# Minibinder mutations against an XRE family transcriptional regulator

The target is an XRE family transcriptional regulator from Pseudomonadota.

Target sequence: MTNIKDNDITPGTGNVFEDLGFQDAAGRQTKTRLALAVNELLKARKLKQREIAELLGIPQPKVSALKNYRLDQFSVERLMEFLTSLNHDVEIMIRPRHTAGVGYIAVLAVQ

Starting binder: SPAPPNSFTDEELIAPLELIVGFLERRGDPEDADALAEKRRLLEKARKGELTPEEREMLNRDFAN

Predicted complex (target, then binder):
Amino acid sequence: MTNIKDNDITPGTGNVFEDLGFQDAAGRQTKTRLALAVNELLKARKLKQREIAELLGIPQPKVSALKNYRLDQFSVERLMEFLTSLNHDVEIMIRPRHTAGVGYIAVLAVQ
Amino acid sequence: SPAPPNSFTDEELIAPLELIVGFLERRGDPEDADALAEKRRLLEKARKGELTPEEREMLNRDFAN
């Protein structure tokens, strides 16, 4: 159903990461988009800060930093690990680029 | 240290700030009020090209991969 072959196809799929002007910035926003996903999932669980710290295996000050998008302490890899602790799989798809130019990096949230 | 290669300009910082502000606004959680106010302030400054060097450096560290 989702058609990822149509770059810049946008509304209707719920794929906000494919917005116009997104492709160059998407590679530079990977950490932010992962952090948004983590925080959305954490809010859905309605956990206290101590419980989040235990779930993610980080001290409470880092939980606070994560919730406030102070992300210099977190790597892309670490945020992907948090998603797995929140019962989500992270799959990285690498495809050959068939047009000229530098490729892009996108974060696509399904369901 | 000085801005690394490929650091974000004020204009490039708008998109990640808008994403965060939109998320926080949709949730409407009172516990986020201080964070939302701060990110809104930074977003407004980014839109006007008025981030201080310190604010720009901080946001670059927060949002760079």

Every structure and binding outcome described here is a computational prediction, not a measurement.

## Helices 1 and 3

Between the starting binder and its I20Q variant, the starting binder is predicted to bind far better. Its Ile20, on helix 1, rests against the target's Thr32 and Tyr69. With glutamine there, no reliable bound arrangement emerges, which suggests that this patch needs a nonpolar partner.

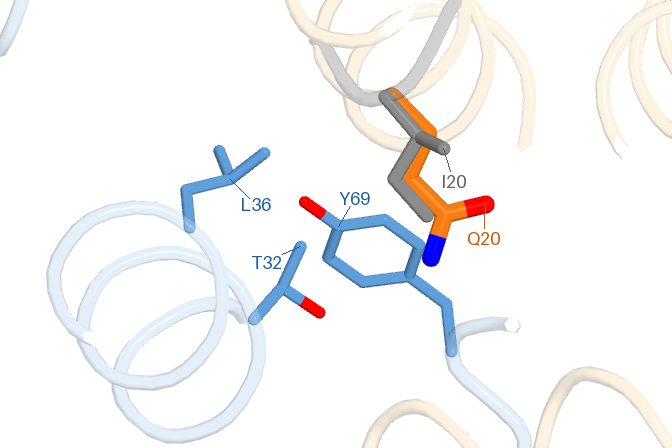
I20Q laid onto the earlier pose, with the old side chain gray, the new one orange and target Thr32, Leu36 and Tyr69 blue. These views use one predicted model apiece and draw its polar contacts as dashes; the text follows the consensus of the predictions, so the two can differ.

With D62Y, binding is expected to fall sharply from the starting level. Binder Asp62, on helix 3, forms a salt bridge with target Arg70 and hydrogen bonds to the backbone of Leu71 and Asp72. The tyrosine design cannot be placed with confidence, perhaps because a bulky ring cannot reproduce those close polar contacts.

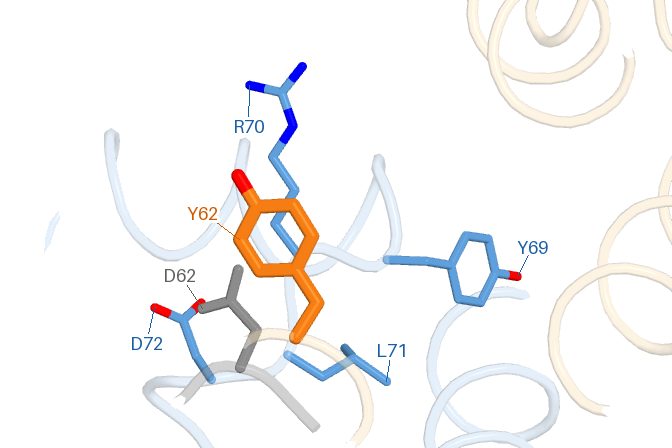
D62Y beside target Tyr69, Arg70, Leu71 and Asp72.

## The terminal loops and early helix 1

Against the starting binder, F8W likely wins on binding, and this design becomes the current lead. Either ring at this binder loop position lies against target Arg28, and binder Glu12 now packs there too. The arginine may be more snugly enclosed, although residue 8 itself gains no new partner.

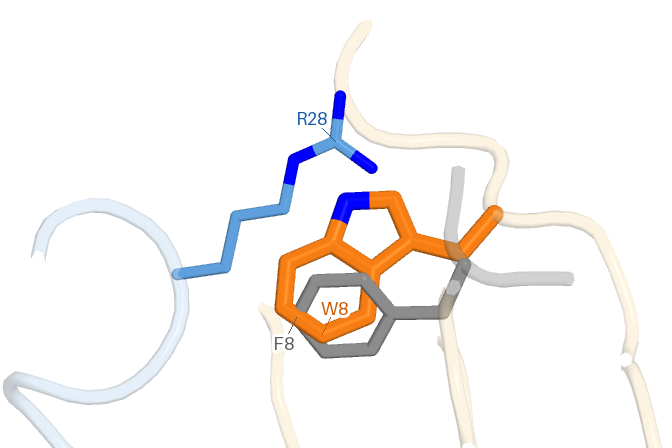
F8W next to target Arg28.

In the N65V design, predicted recognition of the target is poorer than in the current lead. The binder's last residue touches target Val76 either way, but only asparagine hydrogen bonds to the backbone of target Lys31. Valine has no polar side-chain group, which probably accounts for the loss.

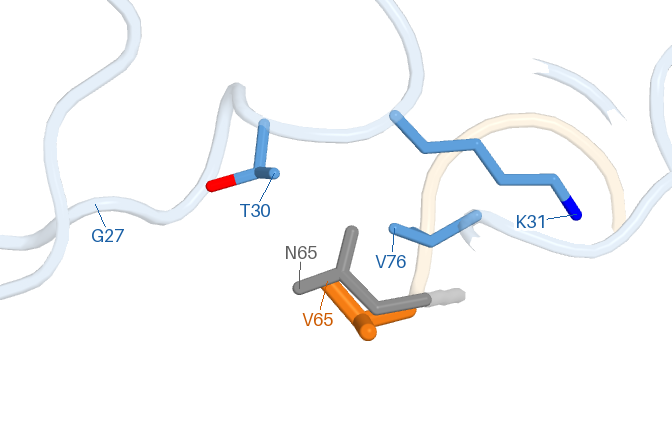
N65V with target Gly27, Thr30, Lys31 and Val76.

A15D lowers the modelled affinity of the current lead. Binder Ala15, on helix 1, only grazes target Ala25 and Gln29, and aspartate just brushes Gln29. These faint contacts do not explain the drop.

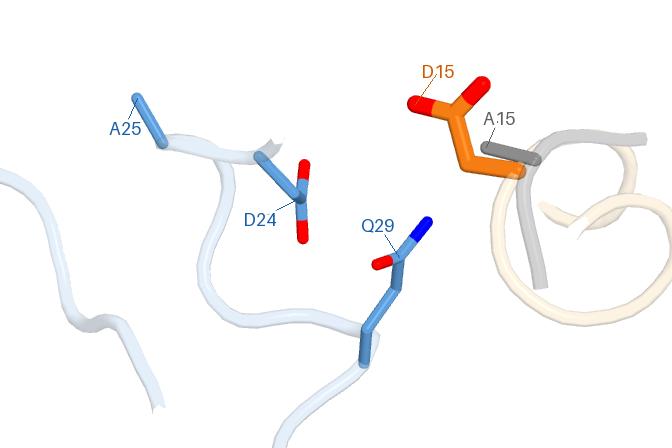
A15D near target Asp24, Ala25 and Gln29.

## Around target Arg70 and Lys43

Swapping in D62N is predicted to leave the current lead a weaker binder. Asparagine keeps the hydrogen bonds to the backbone of target Leu71 and Asp72, but gives up the Arg70 salt bridge and the packing against Leu71. Binder Lys39 gains a bond to the target's Asn68 backbone without making up the difference. Since the shape hardly changes, the negative charge appears useful, even with the target's acidic Asp72 close by.

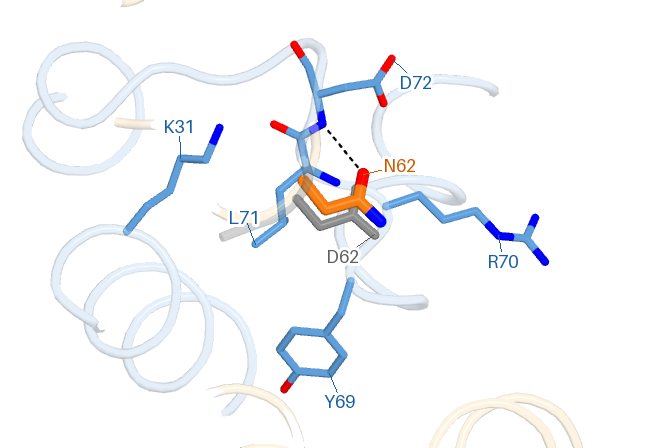
D62N among target Lys31, Arg70, Leu71 and Asp72.

Of the current lead and the D32G design, the better predicted binder is the lead. Asp32, in a binder loop, pairs with target Lys43, whereas glycine makes no lasting contact. Losing that salt bridge is the likely cost, and glycine may also loosen the loop. New packing of binder Asp29 against Lys43 does not compensate.

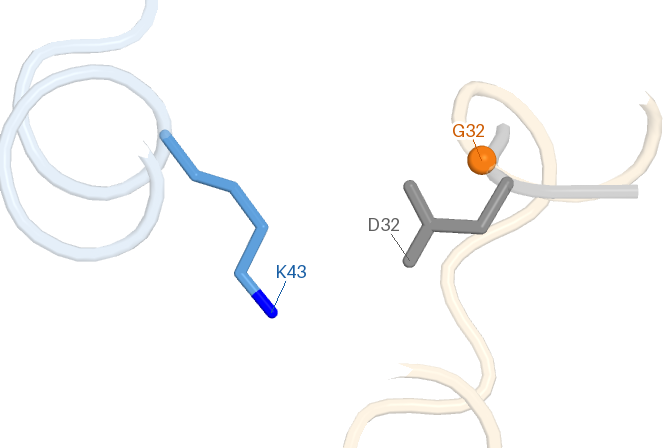
D32G opposite target Lys43.

With D62F, binding is expected to drop far below that of the current lead. Phenylalanine lies against target Arg70 and Asp72, but the position's salt bridge and hydrogen bonds are gone. As with tyrosine, an aromatic ring seems a poor substitute for a small group that can bond to the target's backbone.

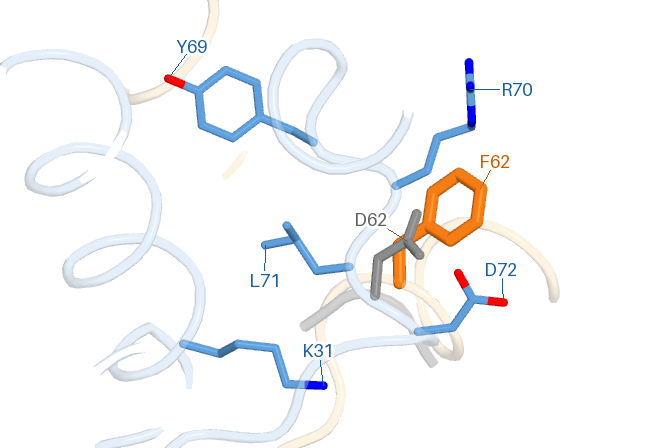
D62F with target Lys31, Arg70, Leu71 and Asp72.

Against the current lead, M58D likely ties on binding, so it is not kept. Binder Met58, on helix 3, leans on target Arg70, while aspartate finds no stable partner despite its complementary charge. Other contacts shift, with binder Phe23 reaching target Asp19 and binder Glu12 no longer packing against target Arg28. The methionine contact appears dispensable.

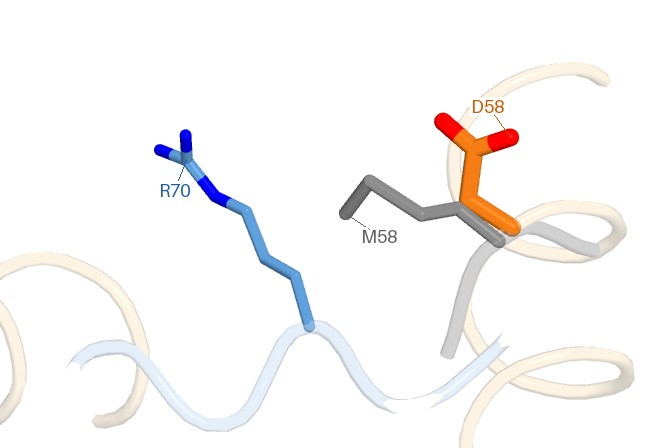
M58D beside target Arg70.

## Around target Glu40 and Tyr69

In the F23Y design, computed recognition of the target is better, making it the current lead. Binder Phe23, on helix 1, contacts target Phe17, Leu36 and Glu40. Tyrosine stays against Leu36 and Glu40 and adds a hydrogen bond to the glutamate. Its hydroxyl plausibly suits this partly polar surface well enough to outweigh the lost Phe17 contact and the lost packing of binder Leu19 against Leu36.

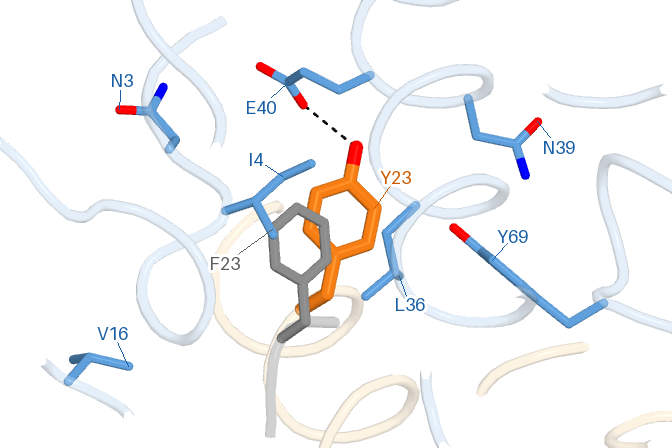
F23Y with nearby target residues, including Leu36, Asn39, Glu40 and Tyr69.

K39D greatly lowers predicted affinity relative to the current lead. Binder Lys39, on helix 2, lies along target Tyr69 and hydrogen bonds to its backbone. Aspartate trades these contacts for a salt bridge with target Arg70. The long lysine chain and its hydrogen-bond donor seem to be worth much more here than a new charge pair.

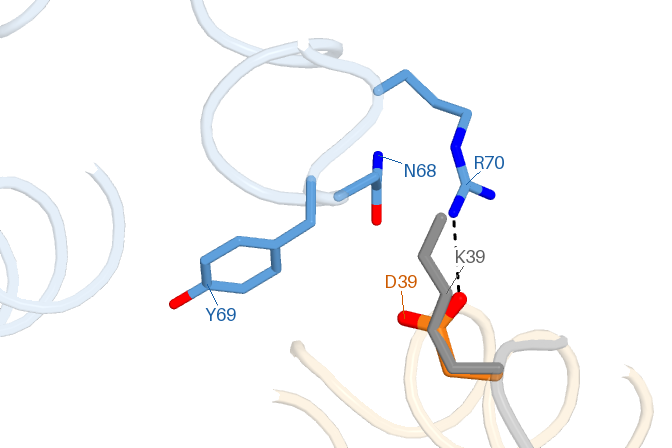
K39D facing target Asn68, Tyr69 and Arg70.

Swapping in F63L is expected to leave the current lead a much weaker binder. Its Phe63, on helix 3, only skims target Arg28, Lys31 and Thr32, yet the leucine design has no dependable bound pose. Such light contacts do not explain this, though the ring may help support the binder's own shape.

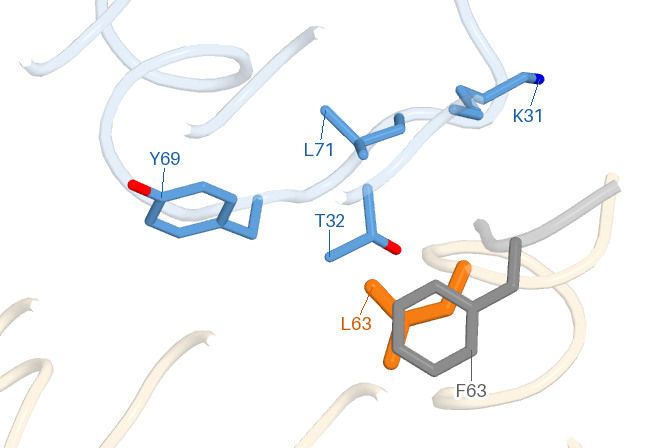
F63L near target Lys31, Thr32, Tyr69 and Leu71.

## Along target Arg28 to Thr32

Between the current lead and the P16N design, the mutant is the better predicted binder. Binder Pro16, on helix 1, hardly reaches target Thr32. Asparagine hydrogen bonds to Thr32 and the Arg28 backbone and rests against Gln29, so its amide probably puts an underused position to work. Binder Ser7 also gains a backbone hydrogen bond to target Arg28, and binder Glu38 a salt bridge with target Arg70. P16N joins F8W+F23Y in the current lead.

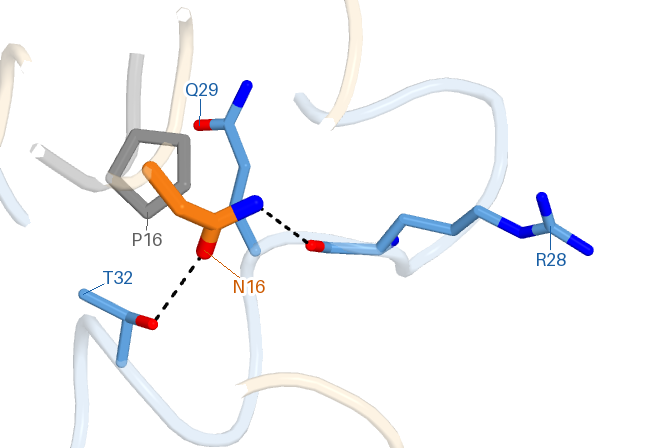
P16N with target Arg28, Gln29 and Thr32.

With the reversion W8F, binding is expected to stay level with the current lead, which retains tryptophan. Both rings sit against target Arg28. Tryptophan's earlier advantage does not show in this background, possibly because binder Asn16 now helps hold the same part of the target.

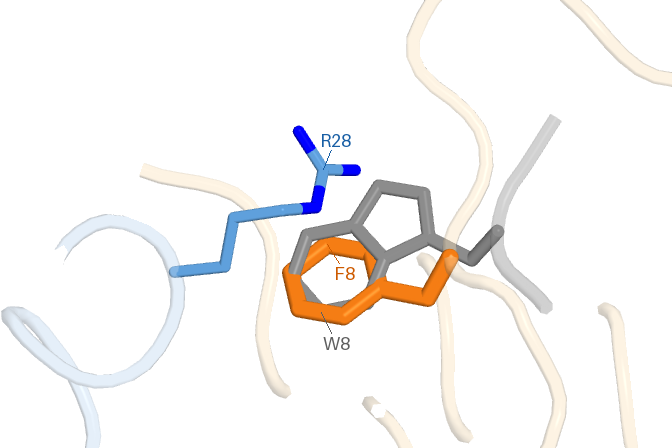
W8F next to target Arg28.

Tried again on the current lead, F63L likely loses on binding by a wide margin. Phenylalanine grazes target Lys31 and Thr32, and leucine grazes Thr32 and Tyr69. Elsewhere, binder Ser7, Ala35 and Glu38 lose their contacts with target Arg28, Asn68 and Arg70 respectively, while binder Arg61 and Asp62 gain contacts. Such scattered changes fit a structural role for the ring without proving one.

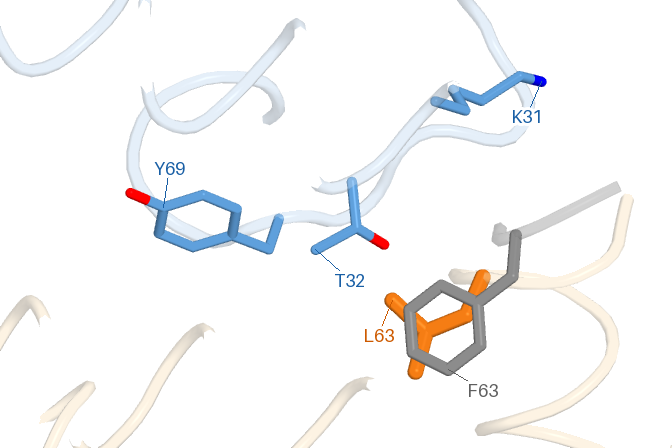
F63L beside target Lys31, Thr32 and Tyr69.

In the P5D design, predicted recognition of the target is intact but no better, and the current lead stands. Pro5, in the binder's opening loop, brushes target Arg28, and aspartate makes no persistent contact. The position seems too peripheral for the added charge to matter.

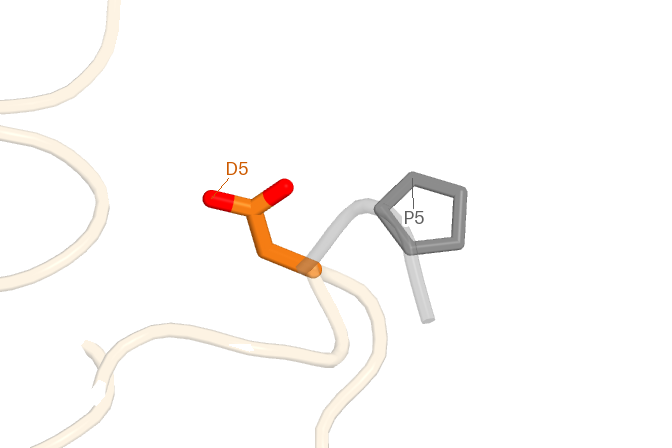
P5D, with the old binder laid onto the new pose and no target residue close enough to draw.

W8M keeps computed affinity about equal to that of the current lead and is not carried forward. Methionine covers target Arg28 as tryptophan does. Binder Ser7 loses its bond to that arginine, while binder Asn65 gains one to the target's Lys31 backbone. In this background, a sizeable nonpolar side chain appears sufficient.

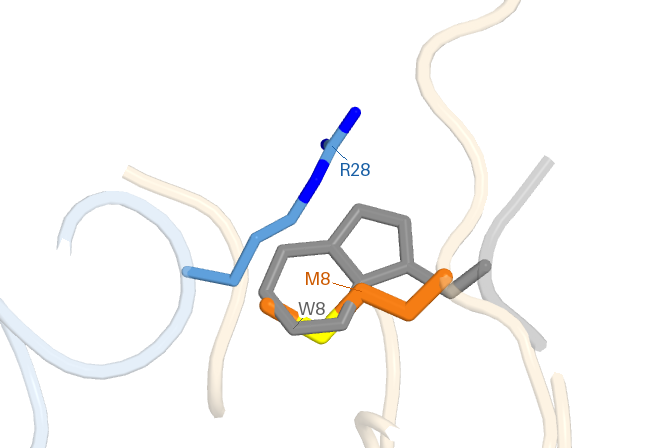
W8M at target Arg28, with the old binder laid onto the new pose.

## Helix 3 at the target's Leu71 loop

Swapping in D62A is predicted to make the current lead a weaker binder. In this lead, Asp62 shows no salt bridge to target Arg70 but still bonds to the backbone of Leu71 and Asp72. Alanine touches Arg70 and bonds to Leu71 only through its own backbone, and binder Asn16 loses its hold on target Arg28 and Gln29. The missing side-chain hydrogen bonds probably contribute, while alanine's small size may explain why it costs less than the aromatic mutations do.

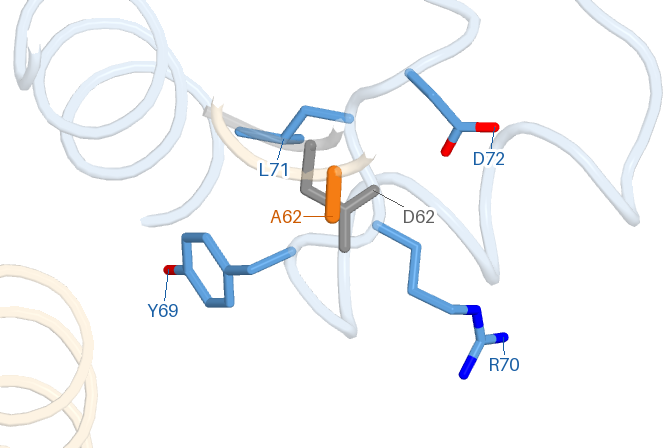
D62A with target Tyr69, Arg70, Leu71 and Asp72.

## The whole interface

The best design overall is F8W+F23Y+P16N, which is predicted to bind far better than the starting binder.

Final binder: SPAPPNSWTDEELIANLELIVGYLERRGDPEDADALAEKRRLLEKARKGELTPEEREMLNRDFAN

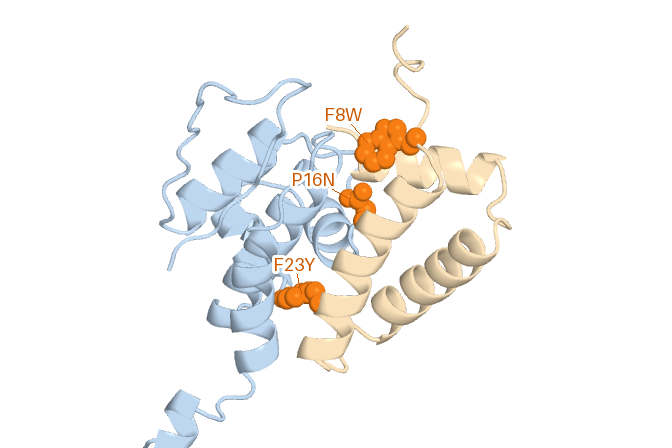
The final complex, with the target pale blue, the binder pale orange and the side chains changed by F8W+F23Y+P16N as orange spheres.

The predictions favor a nonpolar center bordered by well-placed hydrogen bonds. On binder helix 1, that means Ile20 against target Thr32 and Tyr69, Asn16 bonding to Thr32 and the Arg28 backbone, and Tyr23 reaching Glu40. Binder position 8 suits a large hydrophobic side chain over target Arg28, with tryptophan, phenylalanine and methionine about equal in the final background.

Elsewhere on the binder, they favor aspartate at 32 for target Lys43, lysine at 39 for target Tyr69, and aspartate at 62 for the backbone of target Leu71 and Asp72. Binder Phe63 is strongly preferred to leucine despite its slight contact, and Asn65 is preferred to valine.

The changes to avoid, on these predictions, are glutamine at binder position 20, glycine at 32 and loss of the aspartate at 62, especially to an aromatic ring. Adding aspartate brings no predicted benefit at 5 or 58, and it is disfavored at 15 and strongly so at 39, even though it forms a salt bridge there.